Engineer: The target is a protein containing DUF59: MTFFKKKYIYIYEIISVLKSIHDPEISVDIYELGFIYDIRISNNFFIKIIMTLTTPNCPVAEILPLKVKNKIFNIKNVQNVEIILTFYPNWTSDMISIVYKKFGF

The starting antibody Fv, with heavy and light chains each numbered sequentially, is: VH: QVQLVQSGAEVKKPGASVKVSCKASGYTFNNYVIHWVRQAPGQGLEWMGRIFPAISNIKYAPRLQDRVTMTRDTSTSTVYMELSSLRSEDTAVYYCARLYYVGSNYWGQGTTVTVSS VL: DVVMTQSPLSLPVTLGQPASISCKSSQSLDGYGYGNFLNWFQQRPGQSPRRLIYFASYRDSGVPDRFSGSGSGTDFTLKISRVEAEDVGVYYCMQTLQNPYTFGQGTRLEIK

This is the structural model for those sequences.
Amino acid sequence: MTFFKKKYIYIYEIISVLKSIHDPEISVDIYELGFIYDIRISNNFFIKIIMTLTTPNCPVAEILPLKVKNKIFNIKNVQNVEIILTFYPNWTSDMISIVYKKFGF
Amino acid sequence: QVQLVQSGAEVKKPGASVKVSCKASGYTFNNYVIHWVRQAPGQGLEWMGRIFPAISNIKYAPRLQDRVTMTRDTSTSTVYMELSSLRSEDTAVYYCARLYYVGSNYWGQGTTVTVSS
Amino acid sequence: DVVMTQSPLSLPVTLGQPASISCKSSQSLDGYGYGNFLNWFQQRPGQSPRRLIYFASYRDSGVPDRFSGSGSGTDFTLKISRVEAEDVGVYYCMQTLQNPYTFGQGTRLEIK
Repeated sequence: MTFFKKKYIYIYEIISVLKSIHDPEISVDIYELGFIYDIRISNNFFIKIIMTLTTPNCPVAEILPLKVKNKIFNIKNVQNVEIILTFYPNWTSDMISIVYKKFGF
Repeated sequence: QVQLVQSGAEVKKPGASVKVSCKASGYTFNNYVIHWVRQAPGQGLEWMGRIFPAISNIKYAPRLQDRVTMTRDTSTSTVYMELSSLRSEDTAVYYCARLYYVGSNYWGQGTTVTVSS
Repeated sequence: DVVMTQSPLSLPVTLGQPASISCKSSQSLDGYGYGNFLNWFQQRPGQSPRRLIYFASYRDSGVPDRFSGSGSGTDFTLKISRVEAEDVGVYYCMQTLQNPYTFGQGTRLEIK
């Protein structure tokens, strides 16, 4: 199996995990909400998730990235997970369609 | 400044419907959940449901779900709550509220709905 | 439904003295590592409610520091360190972990 086939399978699995994680106030999954700005997978299966929230100043900002990290790390053969929480750009509801277009799911 | 302004008081007969509006201003309407809460005279608070306007994601209290409909109009930044098949026990003050994590604690002024024969 | 039970239901307090309100839930409100989905609201006479505390212990913006929330799981407490005249009203706890969201019966705080 080539690296590109493996990378595509891992992107699908990562997105499935992200869809299982919900914003605790909105009760909609963080992928559908457009909180995931980027997913990067290195050749050695180090995963980087660039994500946001609707506001920077809440207890969820400390907890949700760790929840994402832990759940993605449980995917078979993942070697490392880094979560980058950013508010640049700030989230708006337009992010829902932008993120969907980027990954196609 | 954030404001939630509700429609005026209503007097209804049993079996009718009522539609209460809640117009939001001073913030990005789509980004925040709006809750509906009612309070019968001399009674406590009852949560009715909530709507996330960005995708029209709605959660209703199960006891009311067959009679309540929540909608929104993004062009006017307004949410609506419609309660059908009114009974005398639906007499209450109805509130909309923007409740979210930090710094989101805004309530409408309340709308009195009176159901009497 | 998660039942929220407050005590006392009536709380006369002398100005300047502390007050404490208990709220017990029929199920744990610990939300899978997010914290406890327990809120406290104040309703002054003739006014809309306002939230005082979210996630059991975080004060909302503009809430005086004499208000504090504590507890976890099924047992929660709202404390007012020194009651002032403006604190008269009804206090409600509310869980937001499970649908339907539910309030306690309310605690009426009065100055005696």

Analyst: All structures and effects on binding here are computed, not measured.

Engineer: Light Y101, in CDR-L3, has no steady contact with the target. Is light Y101P an upgrade?

Analyst: No, a predicted downgrade. The complex cannot be modelled reliably, so the cause is unclear.

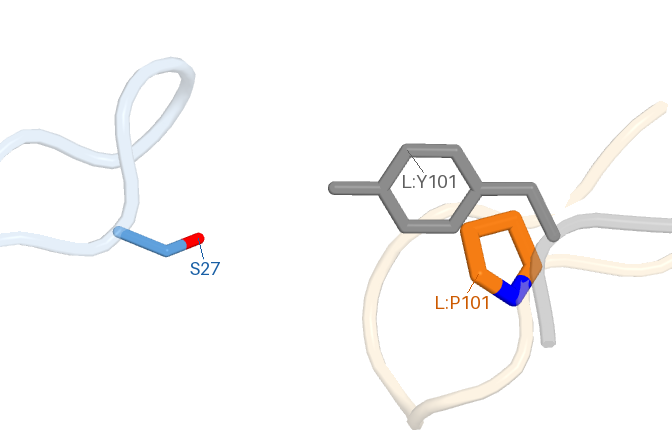
Light Y101P near target S27, with the old side chain gray, the new one orange and target residues blue. Dashes in these pictures mark polar contacts in a single prediction; the text counts only contacts that most of the models share.

Engineer: At that same position, is the light Y101L variant a stronger binder?

Analyst: No, it's predicted to be weaker, again without a dependable structure. Since both replacements hurt, the tyrosine may support the antibody's own loops.

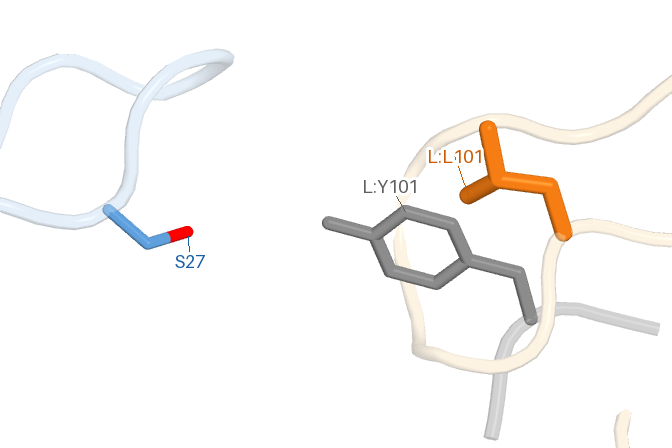
Light Y101L near target S27.

Engineer: Light Y34, in CDR-L1, hydrogen-bonds to the target's H22 backbone and lies against its P24, V60, I63, L64 and K67. Good or bad for binding: light Y34L?

Analyst: Bad, by prediction. The binding geometry is uncertain, but leucine lacks the hydroxyl and broad ring that probably suit this largely nonpolar patch.

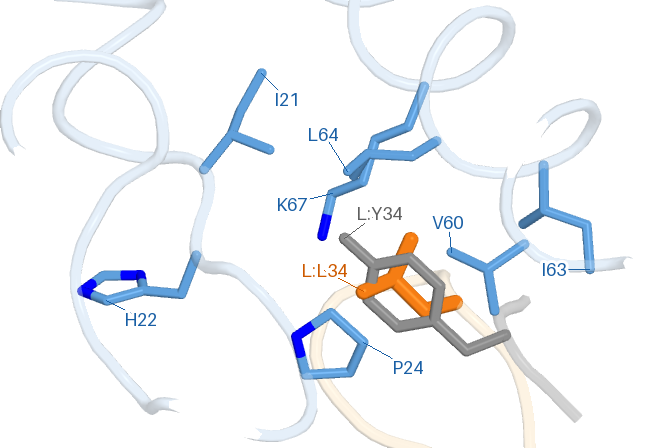
Light Y34L with target H22, P24, V60, I63, L64 and K67.

Engineer: Heavy V102, in CDR-H3, rests against target N57 and C58. Is heavy V102D an upgrade?

Analyst: Yes, a predicted upgrade, and it becomes the template for the next variant. Aspartate only grazes target T55, N57 and C58, while heavy Y101 loses its contact with target C58 and a hydrogen bond to the target's E25 backbone. A polar residue may suit this loop, but the contacts don't explain the gain.

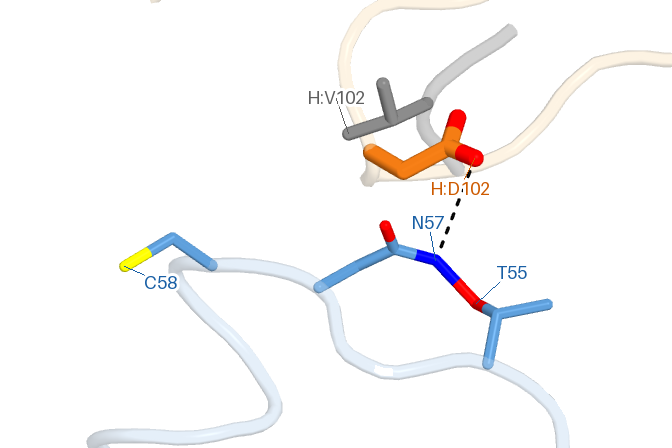
Heavy V102D with target T55, N57 and C58.

Engineer: Light Y58, in CDR-L2, touches target P59, while heavy N105 and light N99 make no lasting contact. Is the variant with heavy N105D, light Y58K and light N99F a stronger binder?

Analyst: No, it's computed to be weaker. Light F99 reaches target S27, but light K58 scarcely meets target P59, and light F55 loses that proline. Uncovering it may be costly, though no replacement can be blamed individually.

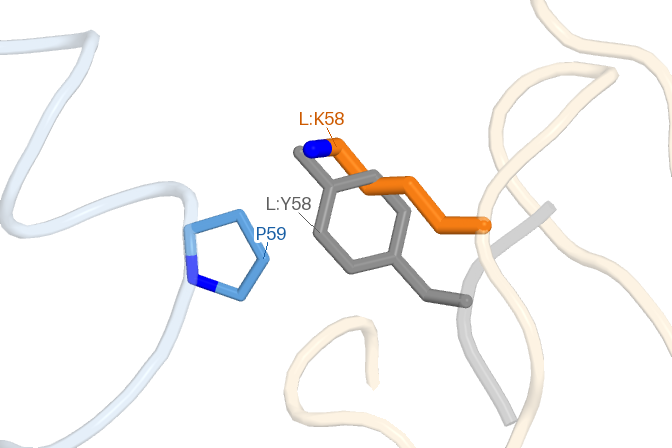
Light Y58K beside target P59.

Engineer: Light Y54, a framework residue, also sits against target P59. Good or bad for binding: light Y54I?

Analyst: Good, in the prediction, so it joins the template. Isoleucine keeps the proline contact. Heavy N31 replaces heavy N30 in hydrogen-bonding to target S93, and heavy Y100 gains a hydrogen bond to target D23. The smaller nonpolar side chain may let the antibody settle differently.

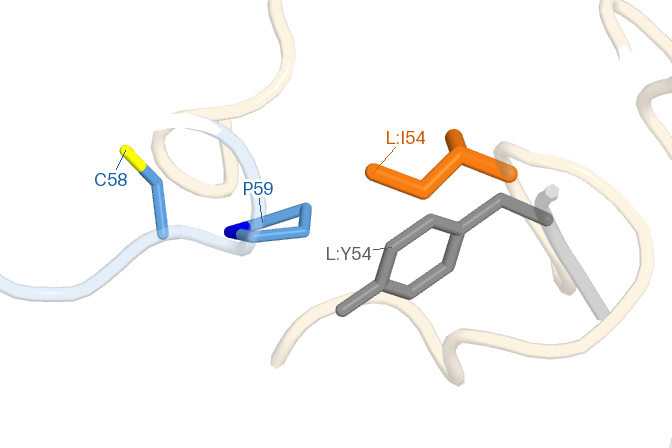
Light Y54I with target C58 and P59.

Engineer: Heavy I55, in CDR-H2, contacts target V28, E32 and I96. Is heavy I55Y an upgrade?

Analyst: No, a large predicted downgrade. Tyrosine hydrogen-bonds to target E32 and keeps I96 but loses V28. Its ring is probably too bulky to fit where a compact aliphatic group sits.

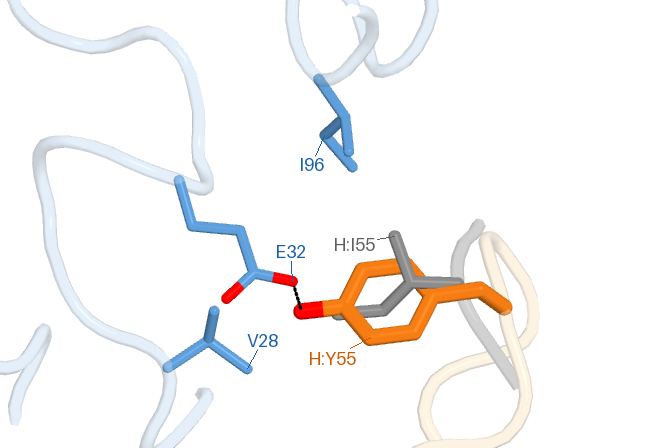
Heavy I55Y with target V28, E32 and I96.

Engineer: Heavy Y100, in CDR-H3, hydrogen-bonds to target D23 and also touches E25, I26 and T54. Is the heavy Y100R variant a stronger binder?

Analyst: No, it's expected to bind about as well, so the template stays. Arginine forms a salt bridge with target E25, which may offset losing the tyrosine's other contacts.

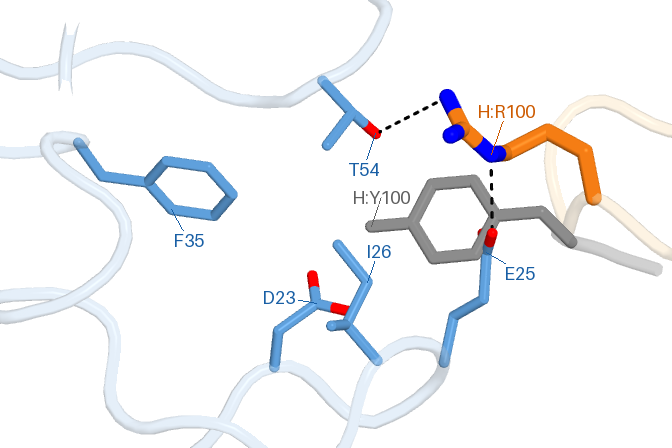
Heavy Y100R with target D23, E25, I26 and T54.

Engineer: Light Y34 still bonds to the target's H22 backbone and covers its P24, I63, L64 and K67. Good or bad for binding: light Y34P?

Analyst: Bad, as modelled. Proline merely brushes target I63, although light Y32 now leans on target I63 and K67. As with leucine, the likely cost is losing the ring and hydroxyl.

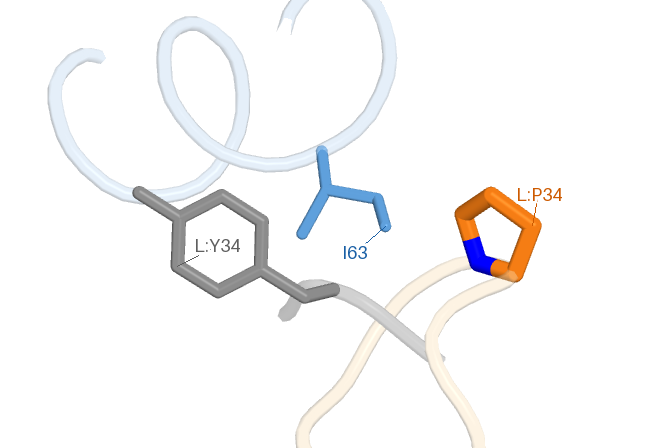
Light Y34P near target I63, with the old binder laid onto the new pose.

Engineer: Heavy N57 touches target V28, heavy Y100 contacts target D23, E25, I26 and T54, and the backbone of light Y32 hydrogen-bonds to target K67. Is combining heavy N57H, heavy Y100S and light Y32D an upgrade?

Analyst: Yes, a predicted upgrade, and all three enter the template. Light D32 keeps the backbone bond and adds a salt bridge with target K67. Heavy H57 spans target S27 and V28, while heavy S100 only skims target E25. The charge pairing and wider histidine contact may outweigh the lost tyrosine packing, but their contributions can't be separated.

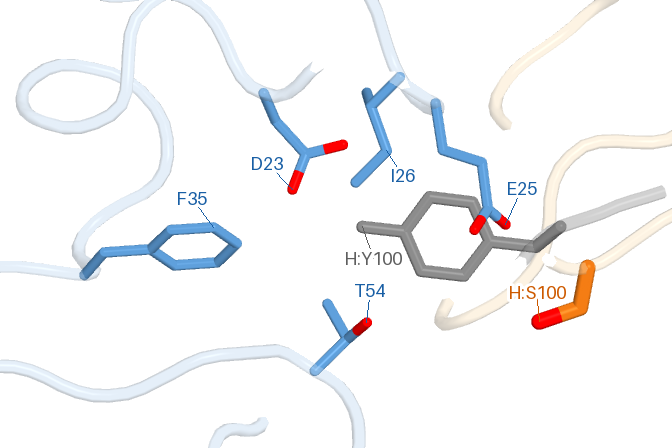
Heavy Y100S with target D23, E25, I26 and T54.

Engineer: Light F37, in CDR-L1, lies against target P24. Is the light F37L variant a stronger binder?

Analyst: No, its predicted binding is about the same, and the template keeps phenylalanine. Leucine makes no steady contact, suggesting that this position adds little at the proline.

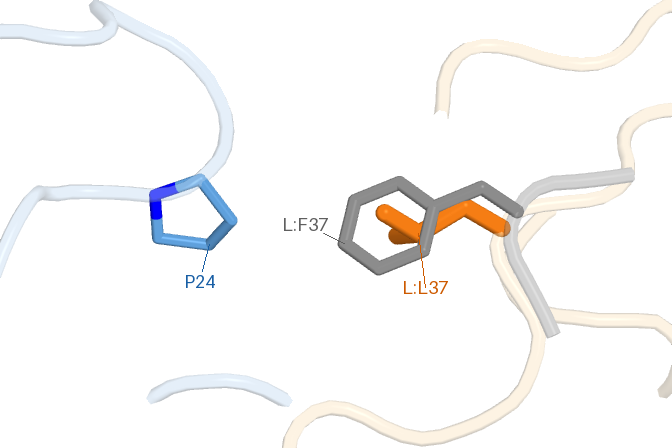
Light F37L near target P24.

Engineer: Light Y58 rests on target P59. Good or bad for binding: light Y58F?

Analyst: Neither good nor bad, by prediction, so it isn't kept. Phenylalanine covers the same proline, so the hydroxyl seems dispensable.

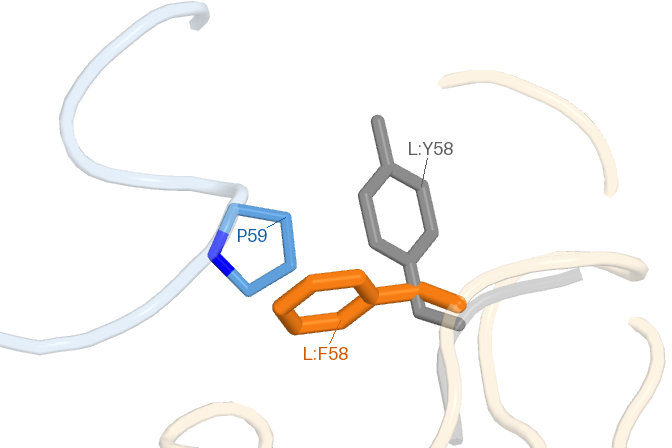
Light Y58F beside target P59.

Engineer: Heavy Y32, in CDR-H1, touches target T55. Is heavy Y32F an upgrade?

Analyst: No, more of a sidegrade in the prediction, and the template is unchanged. The contact persists, probably because the ring supplies it.

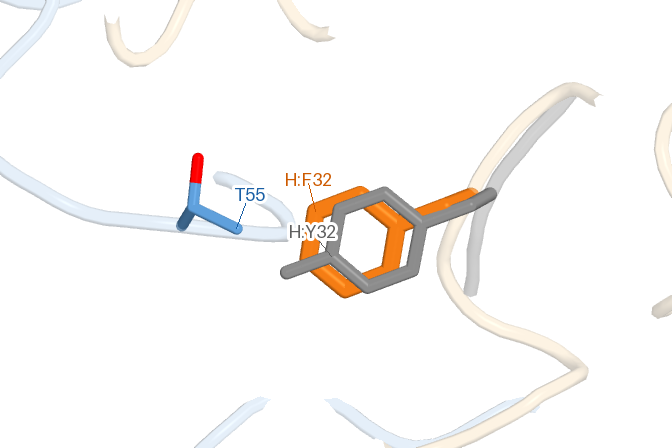
Heavy Y32F beside target T55.

Engineer: In this template, heavy I55 contacts just target V28. Is the heavy I55L variant a stronger binder?

Analyst: No, it's modelled to bind about as well, and isoleucine stays. Leucine holds target V28 and reaches I96, while heavy Y101 loses target V60. Unlike tyrosine, a similarly sized aliphatic residue appears to fit.

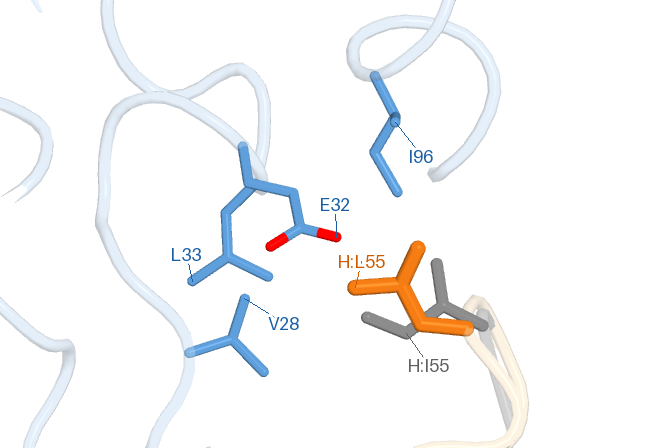
Heavy I55L with target V28, E32, L33 and I96.

Engineer: Heavy N31 touches target W91, and heavy V33 touches target I26. Heavy Y101 lies against target P24, E25 and V60, its backbone hydrogen-bonding to that glutamate. Good or bad for binding: heavy N31D, V33Y and Y101K together?

Analyst: Bad, by a wide predicted margin. Heavy D31 hydrogen-bonds to target S93, and heavy Y33 keeps target I26. Heavy K101 gains a salt bridge with target D23 and a hydrogen bond to T54 but leaves P24 and V60. Heavy F52 and I55 also lose target L33 and V28, respectively. The new polar bonds probably can't repay the lost nonpolar packing, though no single replacement is isolated.

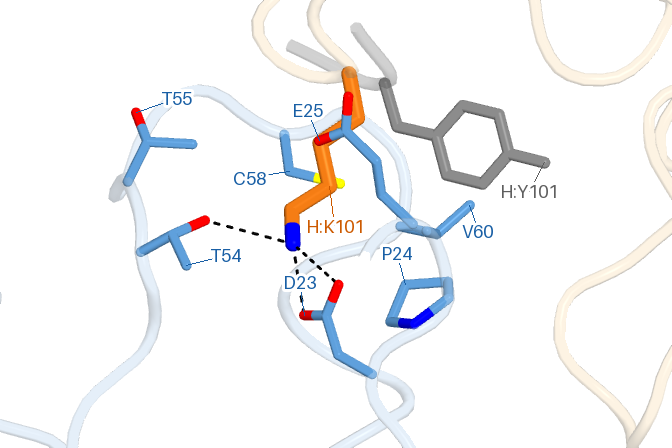
Heavy Y101K with target D23, P24, E25, T54, C58 and V60.

Engineer: Heavy N30, in CDR-H1, hydrogen-bonds to target S93. Is heavy N30L an upgrade?

Analyst: No, a computed sidegrade, and it isn't carried forward. Leucine rests against that serine without the hydrogen bond, suggesting the bond is replaceable.

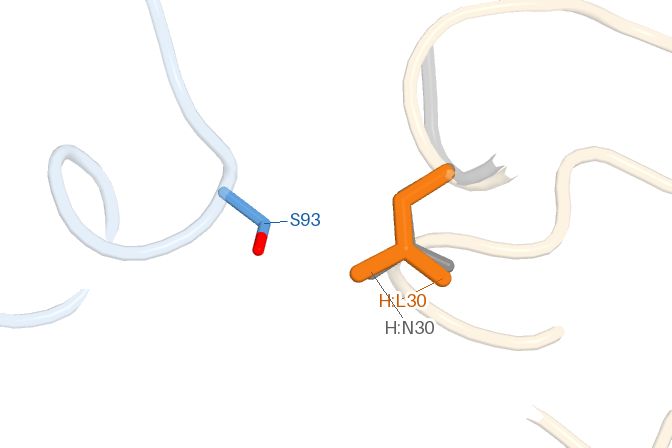
Heavy N30L beside target S93.

Engineer: Which design ranks best overall?

Analyst: The template carrying heavy N57H, Y100S and V102D with light Y32D and Y54I. It is predicted to bind far better than the start, with moderate confidence in the modelled interface.

Its sequence is: VH: QVQLVQSGAEVKKPGASVKVSCKASGYTFNNYVIHWVRQAPGQGLEWMGRIFPAISHIKYAPRLQDRVTMTRDTSTSTVYMELSSLRSEDTAVYYCARLSYDGSNYWGQGTTVTVSS VL: DVVMTQSPLSLPVTLGQPASISCKSSQSLDGDGYGNFLNWFQQRPGQSPRRLIIFASYRDSGVPDRFSGSGSGTDFTLKISRVEAEDVGVYYCMQTLQNPYTFGQGTRLEIK

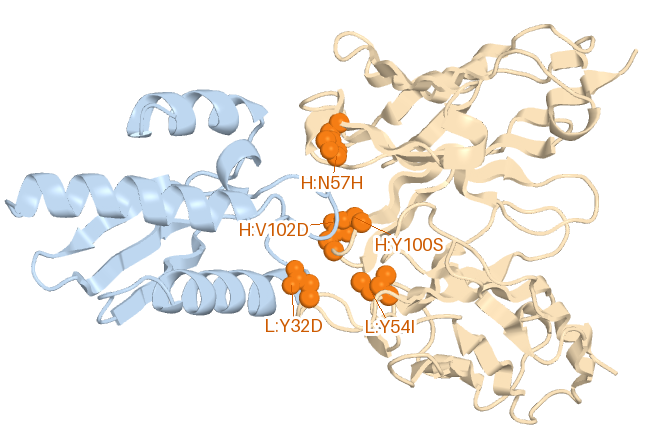
The whole final complex, with the target pale blue, the binder pale orange and side chains that differ from the start as orange spheres.

Engineer: What does this target want from a binder?

Analyst: The predictions favor nonpolar coverage supported by polar contacts. On the light chain, that means tyrosine at 34 against target H22, P24 and the helix bearing I63, L64 and K67. Around target P59, they favor isoleucine at light 54 alongside rings at light 55 and 58.

On the heavy chain, they favor isoleucine or leucine at 55 against target V28, and aspartate over valine at 102. Heavy Y101 covers target P24, E25 and V60, while heavy V33, R50, F52 and K59 hold the target's I26 and S27, though none is varied alone. Light D32, paired with target K67, is favored as part of a set with heavy H57 and S100.

The predictions argue against tyrosine at heavy 55 and against leucine or proline at light 34 or 101. They also disfavor the combinations that bring in charges while giving up packing on target P59, or on target P24, V28 and V60.